The target is dynein axonemal light chain 1 from Neoptera.

Target sequence: MANKGTTIKAALAEWQEQNKIELSKATKVELQFRWPPIEKMDNSLSVLTNCELLSLSTNCIEKINGLANLKNLKILALGRNNIKSLSGLDSLADTLEELWISYNYIDKVKGVLGLHKLKVLYMSHNNIESWSEVVKLNTLESLQDLILKGNPLPEALGEKAWQTECINKLPKISILDGIPIIRDSDI

Starting binder sequence: MKYEEFEFEAEGEFDEDVAKEVVRKVLEKFDYEVDDIEVDLDENKAIFTYDDDNLGIVVKLEKDGDTITAHAFDASDDPDYKKLRKRRKR

In silico complex, binder last:
């Protein structure tokens, strides 16, 4: 299938021309909202060896790919894409601290469960439907700041019930949907 | 759809004043009025990002011949874009 969108290589070339920074030295690379939209992530991203923040938000990406050489990546933004699966993140297990992936079509959290350093997970407006998925996030020992508003599960429960139940089921988080959590141990 | 698309007719040069006028018309489609519109213009392209805490409209313009195409979306209730904006301000 021909790629009709802006390629990662072209987006990086444009970014480098505008920012006048060598790609291998760049620490913050923002490729959001490209036109034509980026459709495929690929190994052209491998040049970003010093990158700590990569944004590919507001494109038409379907699959997470090409991240194996981003050994310094701490923040990955993939919001507003066409992503259905969190596969493709394994190489970031020891470095990624924040994943912003709201407004996608993700229904399973499996792909983030190996991200040992993950502190922030923004997954608003995805397709998480059940407590059986949400409770899996307990394996993320570092997770503190979670957004799941706009998923079918919190929408079906309503804000009050969602807050009450999620706080009990995820005892390690300190912020849910932008609202700081106050627990009995904090009083 | 990730964005909405609009087309405008524009003869002559694509300068900052033309880009601001087109952005104003796009914002009206989202029922917003912005007092001070600033655009980042580069040749035949322009981008507008409004970073008020309550409004996160992004508009991209591209002029091709006598047509300006605008792509825009409202990120006002988008936690990802709110966090990105905070990191830029530092």
């Amino acid at each position: 299938m021909a790629n009709k969108g802006t390629t990662i290589k072209a987006a990086l070339a444009e970014w480098q021309e505008q920012n006048k920074i060598e790609l291998s030295k760049a620490t913050k690379v923002e490729l959001q909202f490209r036109w034509p939209p980026i459709e495929k992530m690929d190994n052209s991203l491998s040049v970003l060896t010093n990158c700590e923040l990569l944004s590919l938000s507001t494109n038409c990406i379907e699959k997470i790919n090409g991240l194996a050489n981003l050994k310094n990546l701490k923040i990955l933004a993939l919001g507003r894409n066409n992503i259905k699966s969190l596969s493709g993140l394994d190489s970031l297990a020891d470095t990624l601290e924040e994943l912003w992936i709201s407004y996608n079509y993700i229904d399973k959290v499996k792909g983030v469960l190996g991200l040992h350093k993950l502190k922030v997970l923004y997954m608003s407006h995805n397709n998480i439907e059940s407590w059986s998925e949400v409770v899996k996030l307990n394996t993320l020992e570092s997770l503190q700041d979670l957004i799941l508003k706009g998923n079918p599960l919190p929408e079906a429960l309503g804000e009050k019930a969602w807050q009450t139940e999620c706080i009990n089921k995820l005892p390690k988080i300190s912020i849910l949907d932008g609202i700081p959590i106050i627990r009995d141990s904090d009083i | 759809m990730k964005y909405e698309e609009f087309e405008f007719e524009a003869e002559g040069e694509f300068d900052e004043d033309v880009a601001k006028e087109v952005v104003r018309k796009v914002l009206e489609k989202f029922d917003y009025e912005v007092d001070d519109i600033e655009v980042d213009l580069d040749e035949n392209k322009a981008i507008f990002t409004y970073d008020d805490d309550n409004l996160g409209i992004v508009v991209k313009l591209e002029k091709d011949g006598d047509t300006i195409t605008a792509h825009a979306f409202d990120a006002s209730d988008d936690p990802d874009y709110k966090k990105l904006r905070k990191r830029r301000k530092r």

All structures and effects described here are computed predictions, and real binding may differ.

## Candidate 1: K2E/F73M

The binder substitutions K2E/F73M leave predicted binding essentially unchanged. K2, in the N-terminal loop, rests against the target's R80 and N81 and hydrogen-bonds to N82, whereas glutamate finds no lasting partner. On strand 5, methionine keeps the contacts of F73 with target T58 and R80 but loses F33. Nearby contacts shift in both directions, which may even out the effect. The starting design is kept.

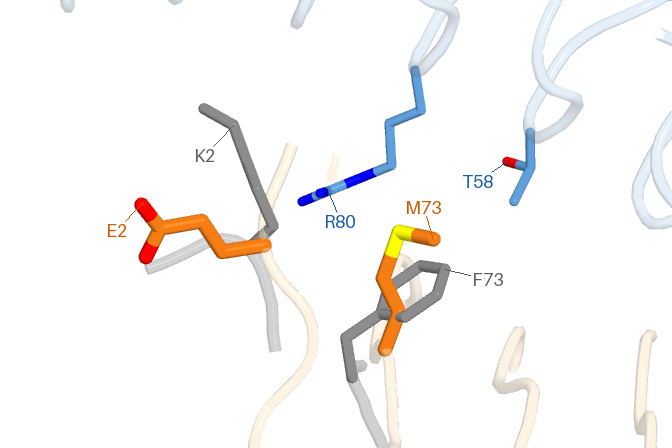
K2E/F73M near target T58 and R80, with the old binder laid onto the new pose, old side chains in gray, new ones in orange and target residues in blue. Each close-up shows one of several predicted models, with close polar atoms joined by dashes; some don't hold up in repeat predictions, and the text doesn't count them.

## Candidate 2: V58K/R87Y

V58K/R87Y is predicted to diminish binding. V58, on strand 4, touches the target's F33, while R87, on helix 2, lies against target I75 and W100 and forms a salt bridge with E98. Tyrosine cannot supply that charge pair, but the candidate has no reliable bound structure, so the cause remains open.

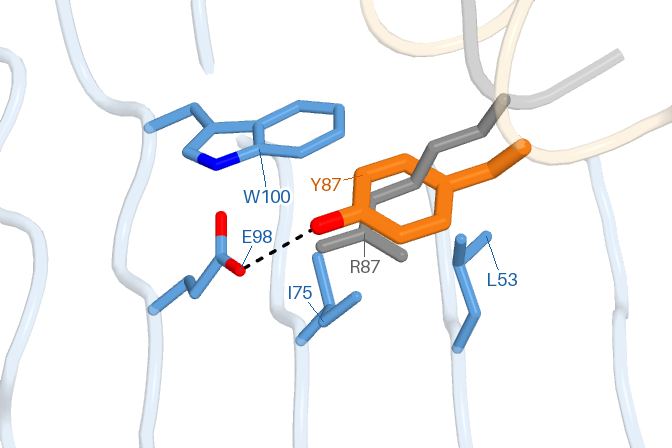
R87Y with target L53, I75, E98 and W100.

## Candidate 3: K60V/D77Y

With K60V/D77Y, predicted binding is greatly reduced. K60, on strand 4, lies along the target's F33 and hydrogen-bonds to its backbone, and the loop residue D77 pairs with target K149. Valine has no side-chain donor and tyrosine no charge. Either loss may explain why the binder can no longer be placed with confidence.

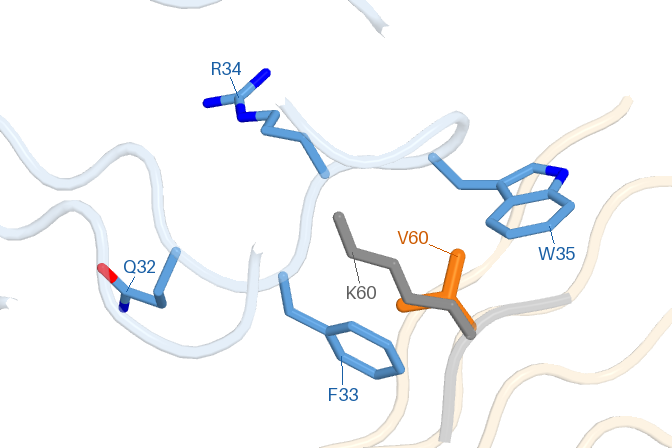
K60V, laid onto the earlier pose, with target Q32, F33, R34 and W35.

## Candidate 4: H71K/D78W

H71K/D78W is predicted to diminish binding sharply. H71, on strand 5, touches the target's F33 and W35, and D78, just before helix 2, forms a salt bridge with target R80 beside Y103. The new binding mode is uncertain. Replacing a small acid with a bulky neutral ring is a plausible cause, although the two substitutions are not separated here.

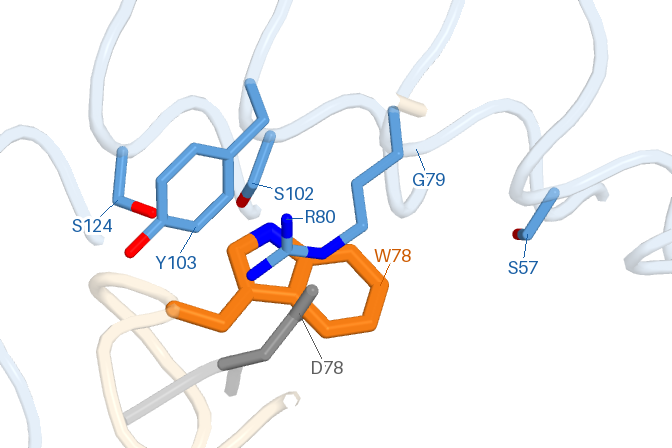
D78W, laid onto the earlier pose, near target R80, S102 and Y103.

## Candidate 5: P79S/D80Q

Predicted binding falls steeply with P79S/D80Q. At the start of helix 2, P79 sits against the target's Y122 and I147, while D80 touches target W100 and hydrogen-bonds to both the side chain and backbone of S102. No dependable complex emerges, perhaps because serine lacks proline's rigid nonpolar ring or glutamine is too long for those hydrogen bonds.

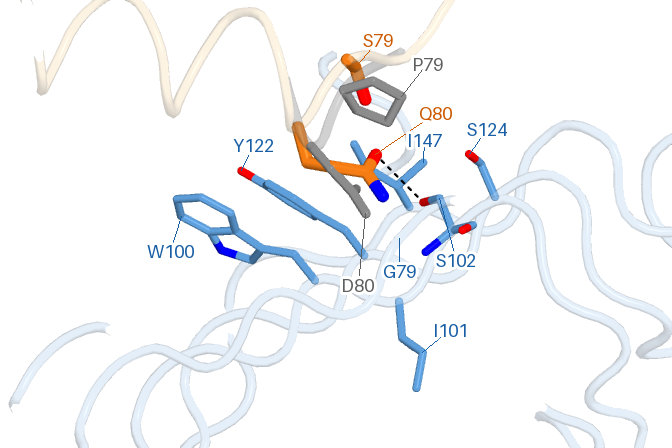
P79S/D80Q with target W100, S102, Y122 and I147.

## Candidate 6: K2S/P79Y

K2S/P79Y greatly reduces predicted binding. Serine is probably too short to follow K2 along the target's R80 to N82, and tyrosine may crowd the spot where P79 meets target Y122 and I147. Both readings rest on the old contacts, since the candidate's placement is unresolved.

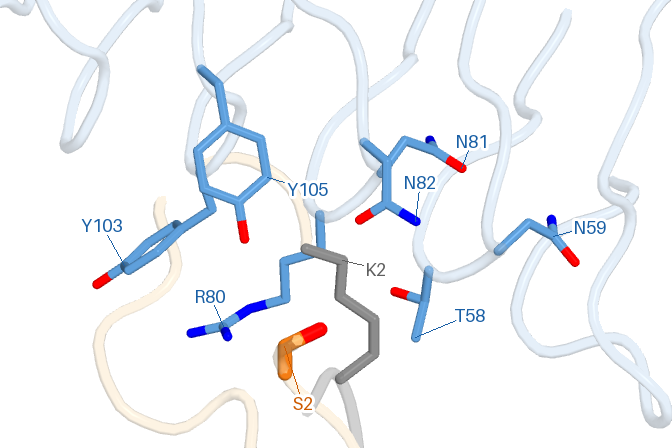
K2S near target R80, N81 and N82.

## Candidate 7: P79A/D80N

P79A/D80N is predicted to diminish binding. Alanine offers less surface than proline to the target's Y122 and I147, and asparagine keeps the shape of aspartate but brings no charge to target S102. The closer resemblance may explain why the penalty is milder than for P79S/D80Q, though this complex is also uncertain.

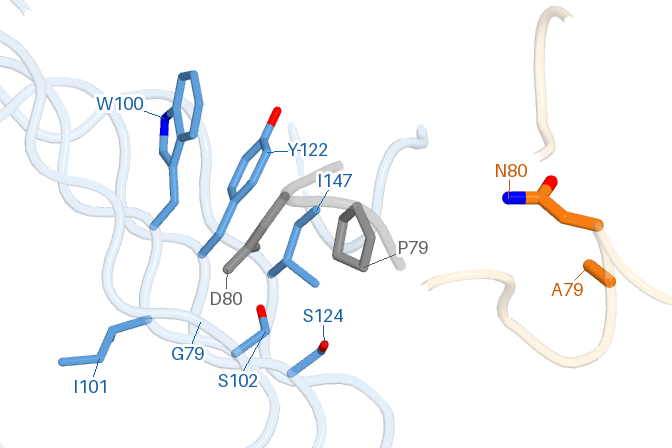
P79A/D80N, laid onto the earlier pose, with target W100, S102, Y122 and I147.

## Candidate 8: K2N/F73S

For K2N/F73S, predicted binding is much reduced. The ring of F73 spans the target's F33, T58 and R80, a surface that serine could hardly cover, and no trustworthy pose remains. Since candidate 1 gives up the K2 contacts at little cost, the small residue at position 73 is the likelier cause.

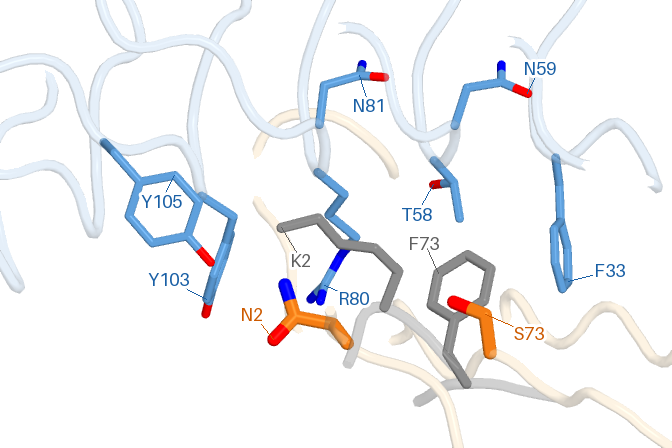
K2N/F73S near target F33, T58, R80 and N81.

## Candidate 9: F73D/D77I

A large drop in predicted binding follows F73D/D77I. Aspartate puts a short, charged group where F73 covers the target's F33 and T58, and isoleucine cannot keep the salt bridge from D77 to target K149. The bound arrangement is unclear, but the result fits a need for nonpolar bulk at position 73. The starting design is still the best design so far.

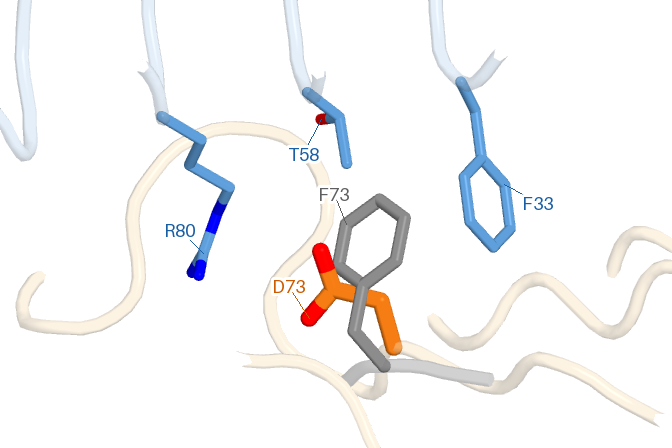
F73D, laid onto the earlier pose, with target F33, T58 and R80.

## Candidate 10: T69E/R87H

T69E/R87H is predicted to boost binding. Histidine gives up the salt bridge to the target's E98 but keeps I75 and W100, adding contact with L53 and a hydrogen bond from its own backbone to K28. Binder L84 also reaches target L53. Position 69, on strand 5, makes no persistent contact before or after, so a compact ring suiting this nonpolar patch is an appealing but unproven explanation. Both substitutions are carried forward.

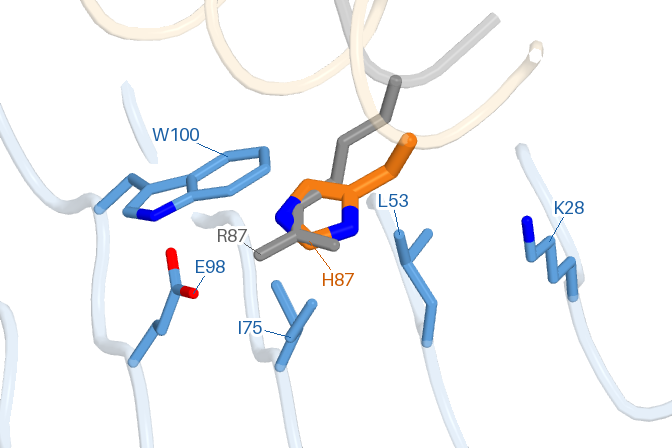
R87H with target K28, L53, I75, E98 and W100.

## Candidate 11: A46R/V58K/H71K

Predicted binding is improved by A46R/V58K/H71K. Position 46, on strand 3, has no steady partner on the target in either form, and the lysines inherit existing contacts, K58 with target F33 and K71 with W35. The gains lie elsewhere: binder K45 now pairs with target E14 and hydrogen-bonds to the backbone of W35, suggesting an indirect effect.

V58K and H71K are thus tolerated here, which points toward R87Y and D78W as the liabilities in candidates 2 and 4. This candidate becomes the best design so far.

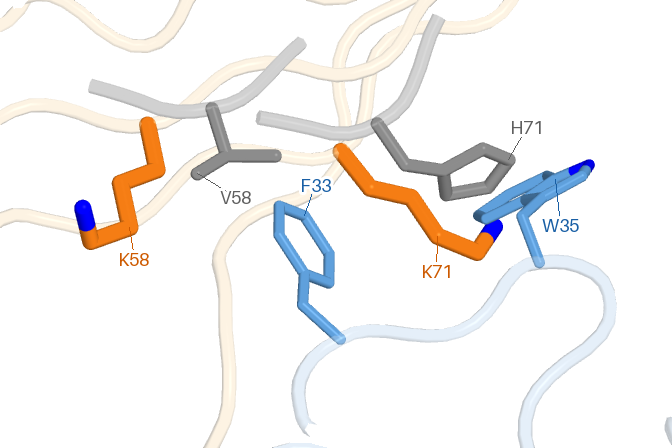
V58K/H71K with target F33 and W35.

## Candidate 12: V34A/E62S

V34A/E62S is predicted to boost binding further. Binder position 34, in a loop, makes no regular target contact. On strand 4, serine loses the hydrogen bond from E62 to the target's W35 but still touches it. Meanwhile binder E69 reaches W35, K71 reaches target F33, and K60 regains a hydrogen bond to the F33 backbone that lapses in candidate 11. A smaller side chain may let the sheet settle around the two rings. Both substitutions are kept.

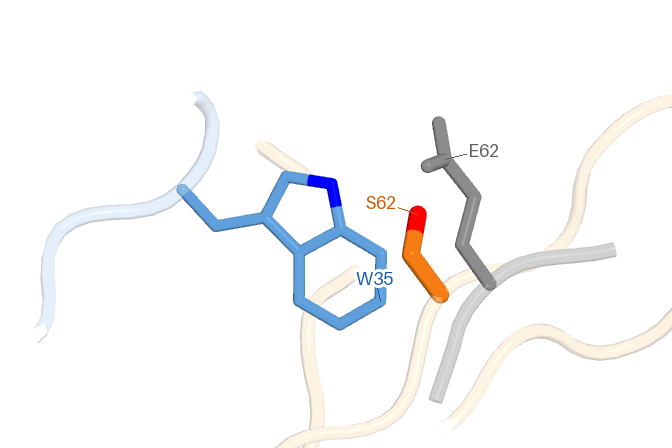
E62S beside target W35.

## Candidate 13: K60L/D80L

With K60L/D80L, predicted binding is severely reduced. Both original side chains hydrogen-bond to the target's backbone, K60 at F33 and D80 at I101 and S102. Leucine offers nonpolar surface but cannot make these bonds, which probably explains the absence of a well-defined complex.

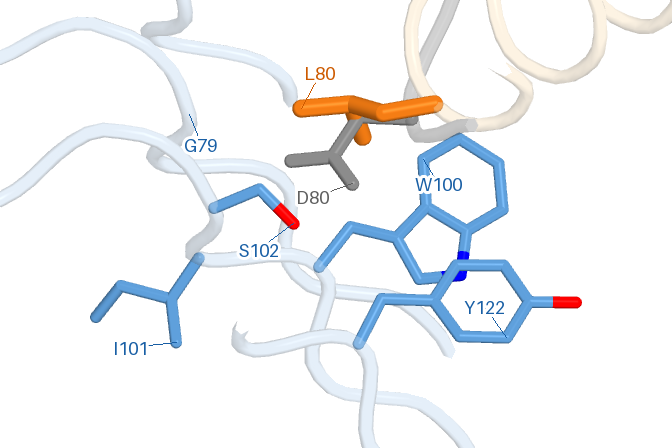
D80L near target W100, I101 and S102.

## Candidate 14: K2M/D78H/Y81F

K2M/D78H/Y81F is predicted to diminish binding greatly. Each substitution removes a polar group in use: K2 hydrogen-bonds to the target's N82, D78 pairs with target R80, and Y81, on helix 2, hydrogen-bonds to target T58. The resulting pose is unreliable, and the loss cannot be assigned to any one change.

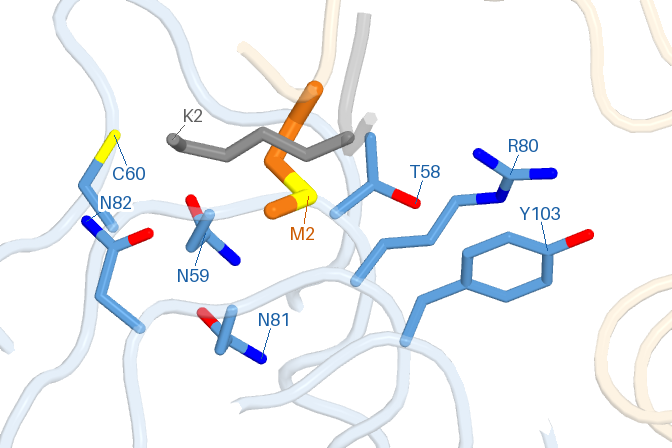
K2M near target N59, C60, R80 and N82.

## Candidate 15: V59M/K60W/H87W

Predicted binding is far lower for V59M/K60W/H87W. On strand 4, V59 only grazes the target's F33, and methionine makes no stable contact. W60 touches target W35 but loses F33, and binder S62 and E69 come away from W35, suggesting that the large ring crowds this patch. Binder K58 takes over the hydrogen bond to the F33 backbone, and W87 adds target K28 to L53 and I75, apparently without compensating.

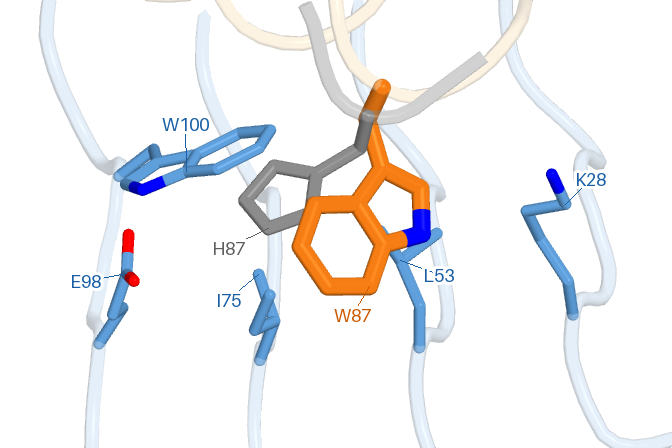
H87W with target K28, L53, I75, E98 and W100.

## Candidate 16: K58Q/H87Y

K58Q/H87Y reduces predicted binding. Where K58 merely brushes the target's F33, glutamine contacts F33 and W35 and hydrogen-bonds to the F33 backbone. However, binder K60 loses its hold on F33 and S62 leaves W35, so glutamine may be displacing a better arrangement. Y87 keeps target L53 and I75 and adds K28, yet tyrosine here again accompanies a decline. The contacts alone do not settle the cause.

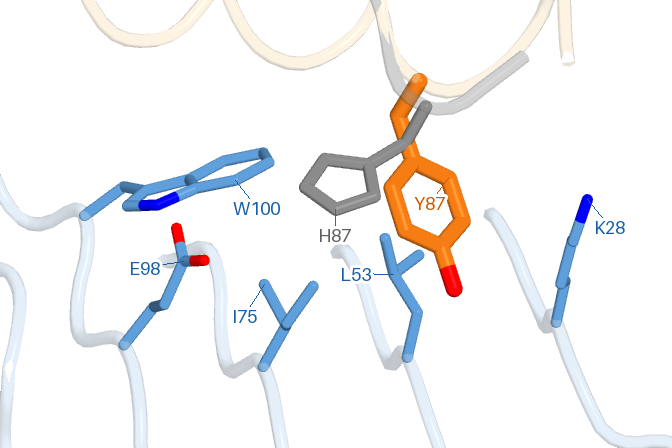
H87Y with target K28, L53, I75, E98 and W100.

## What the predictions favor

The best design overall is candidate 12, which carries V34A/A46R/V58K/E62S/T69E/H71K/R87H. Its predicted binding is greatly improved over the start, and its interface is modelled with confidence.

Final binder sequence: MKYEEFEFEAEGEFDEDVAKEVVRKVLEKFDYEADDIEVDLDENKRIFTYDDDNLGIKVKLSKDGDTIEAKAFDASDDPDYKKLRKHRKR

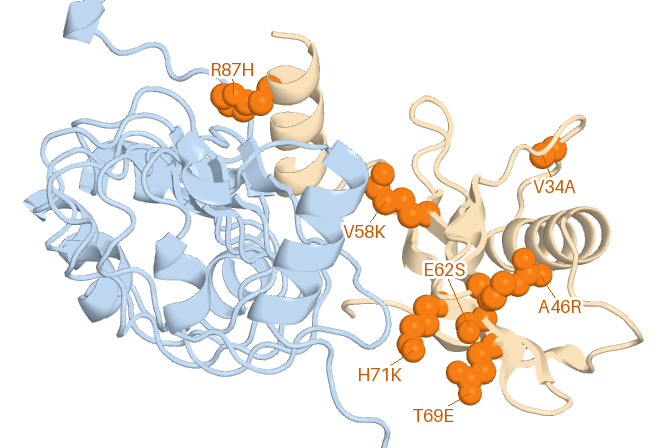
The final complex, with the target in pale blue, the binder in pale orange and side chains that differ from the start as orange spheres.

Around the target's F33 and W35, the predictions favor a sheet that both covers the rings and hydrogen-bonds to the adjoining backbone. Lysine at binder position 60 does both, with its long hydrocarbon stem and charged tip. I47, a small S62, E69 and K71 complete the patch, and K45 pairs with target E14. Binder position 73 appears to need a large nonpolar residue, such as phenylalanine or methionine.

In and just before helix 2, the favored residues are D78 opposite target R80, P79 against target Y122 and I147, D80 bonded to target I101 and S102, and Y81 bonded to target T58. Histidine at position 87 suits the target's L53 and I75. Binder K83 and R88 pair with target E98 and E30, and L84 adds nonpolar contact, although these three are never varied.

The predictions argue against hydrophobic replacements at binder positions 60 and 80, small polar residues at 73, loss of the acid at 78 or 80 or the proline at 79, and rings larger than histidine at 87. Each of these preferences is inferred from substitutions made in combination.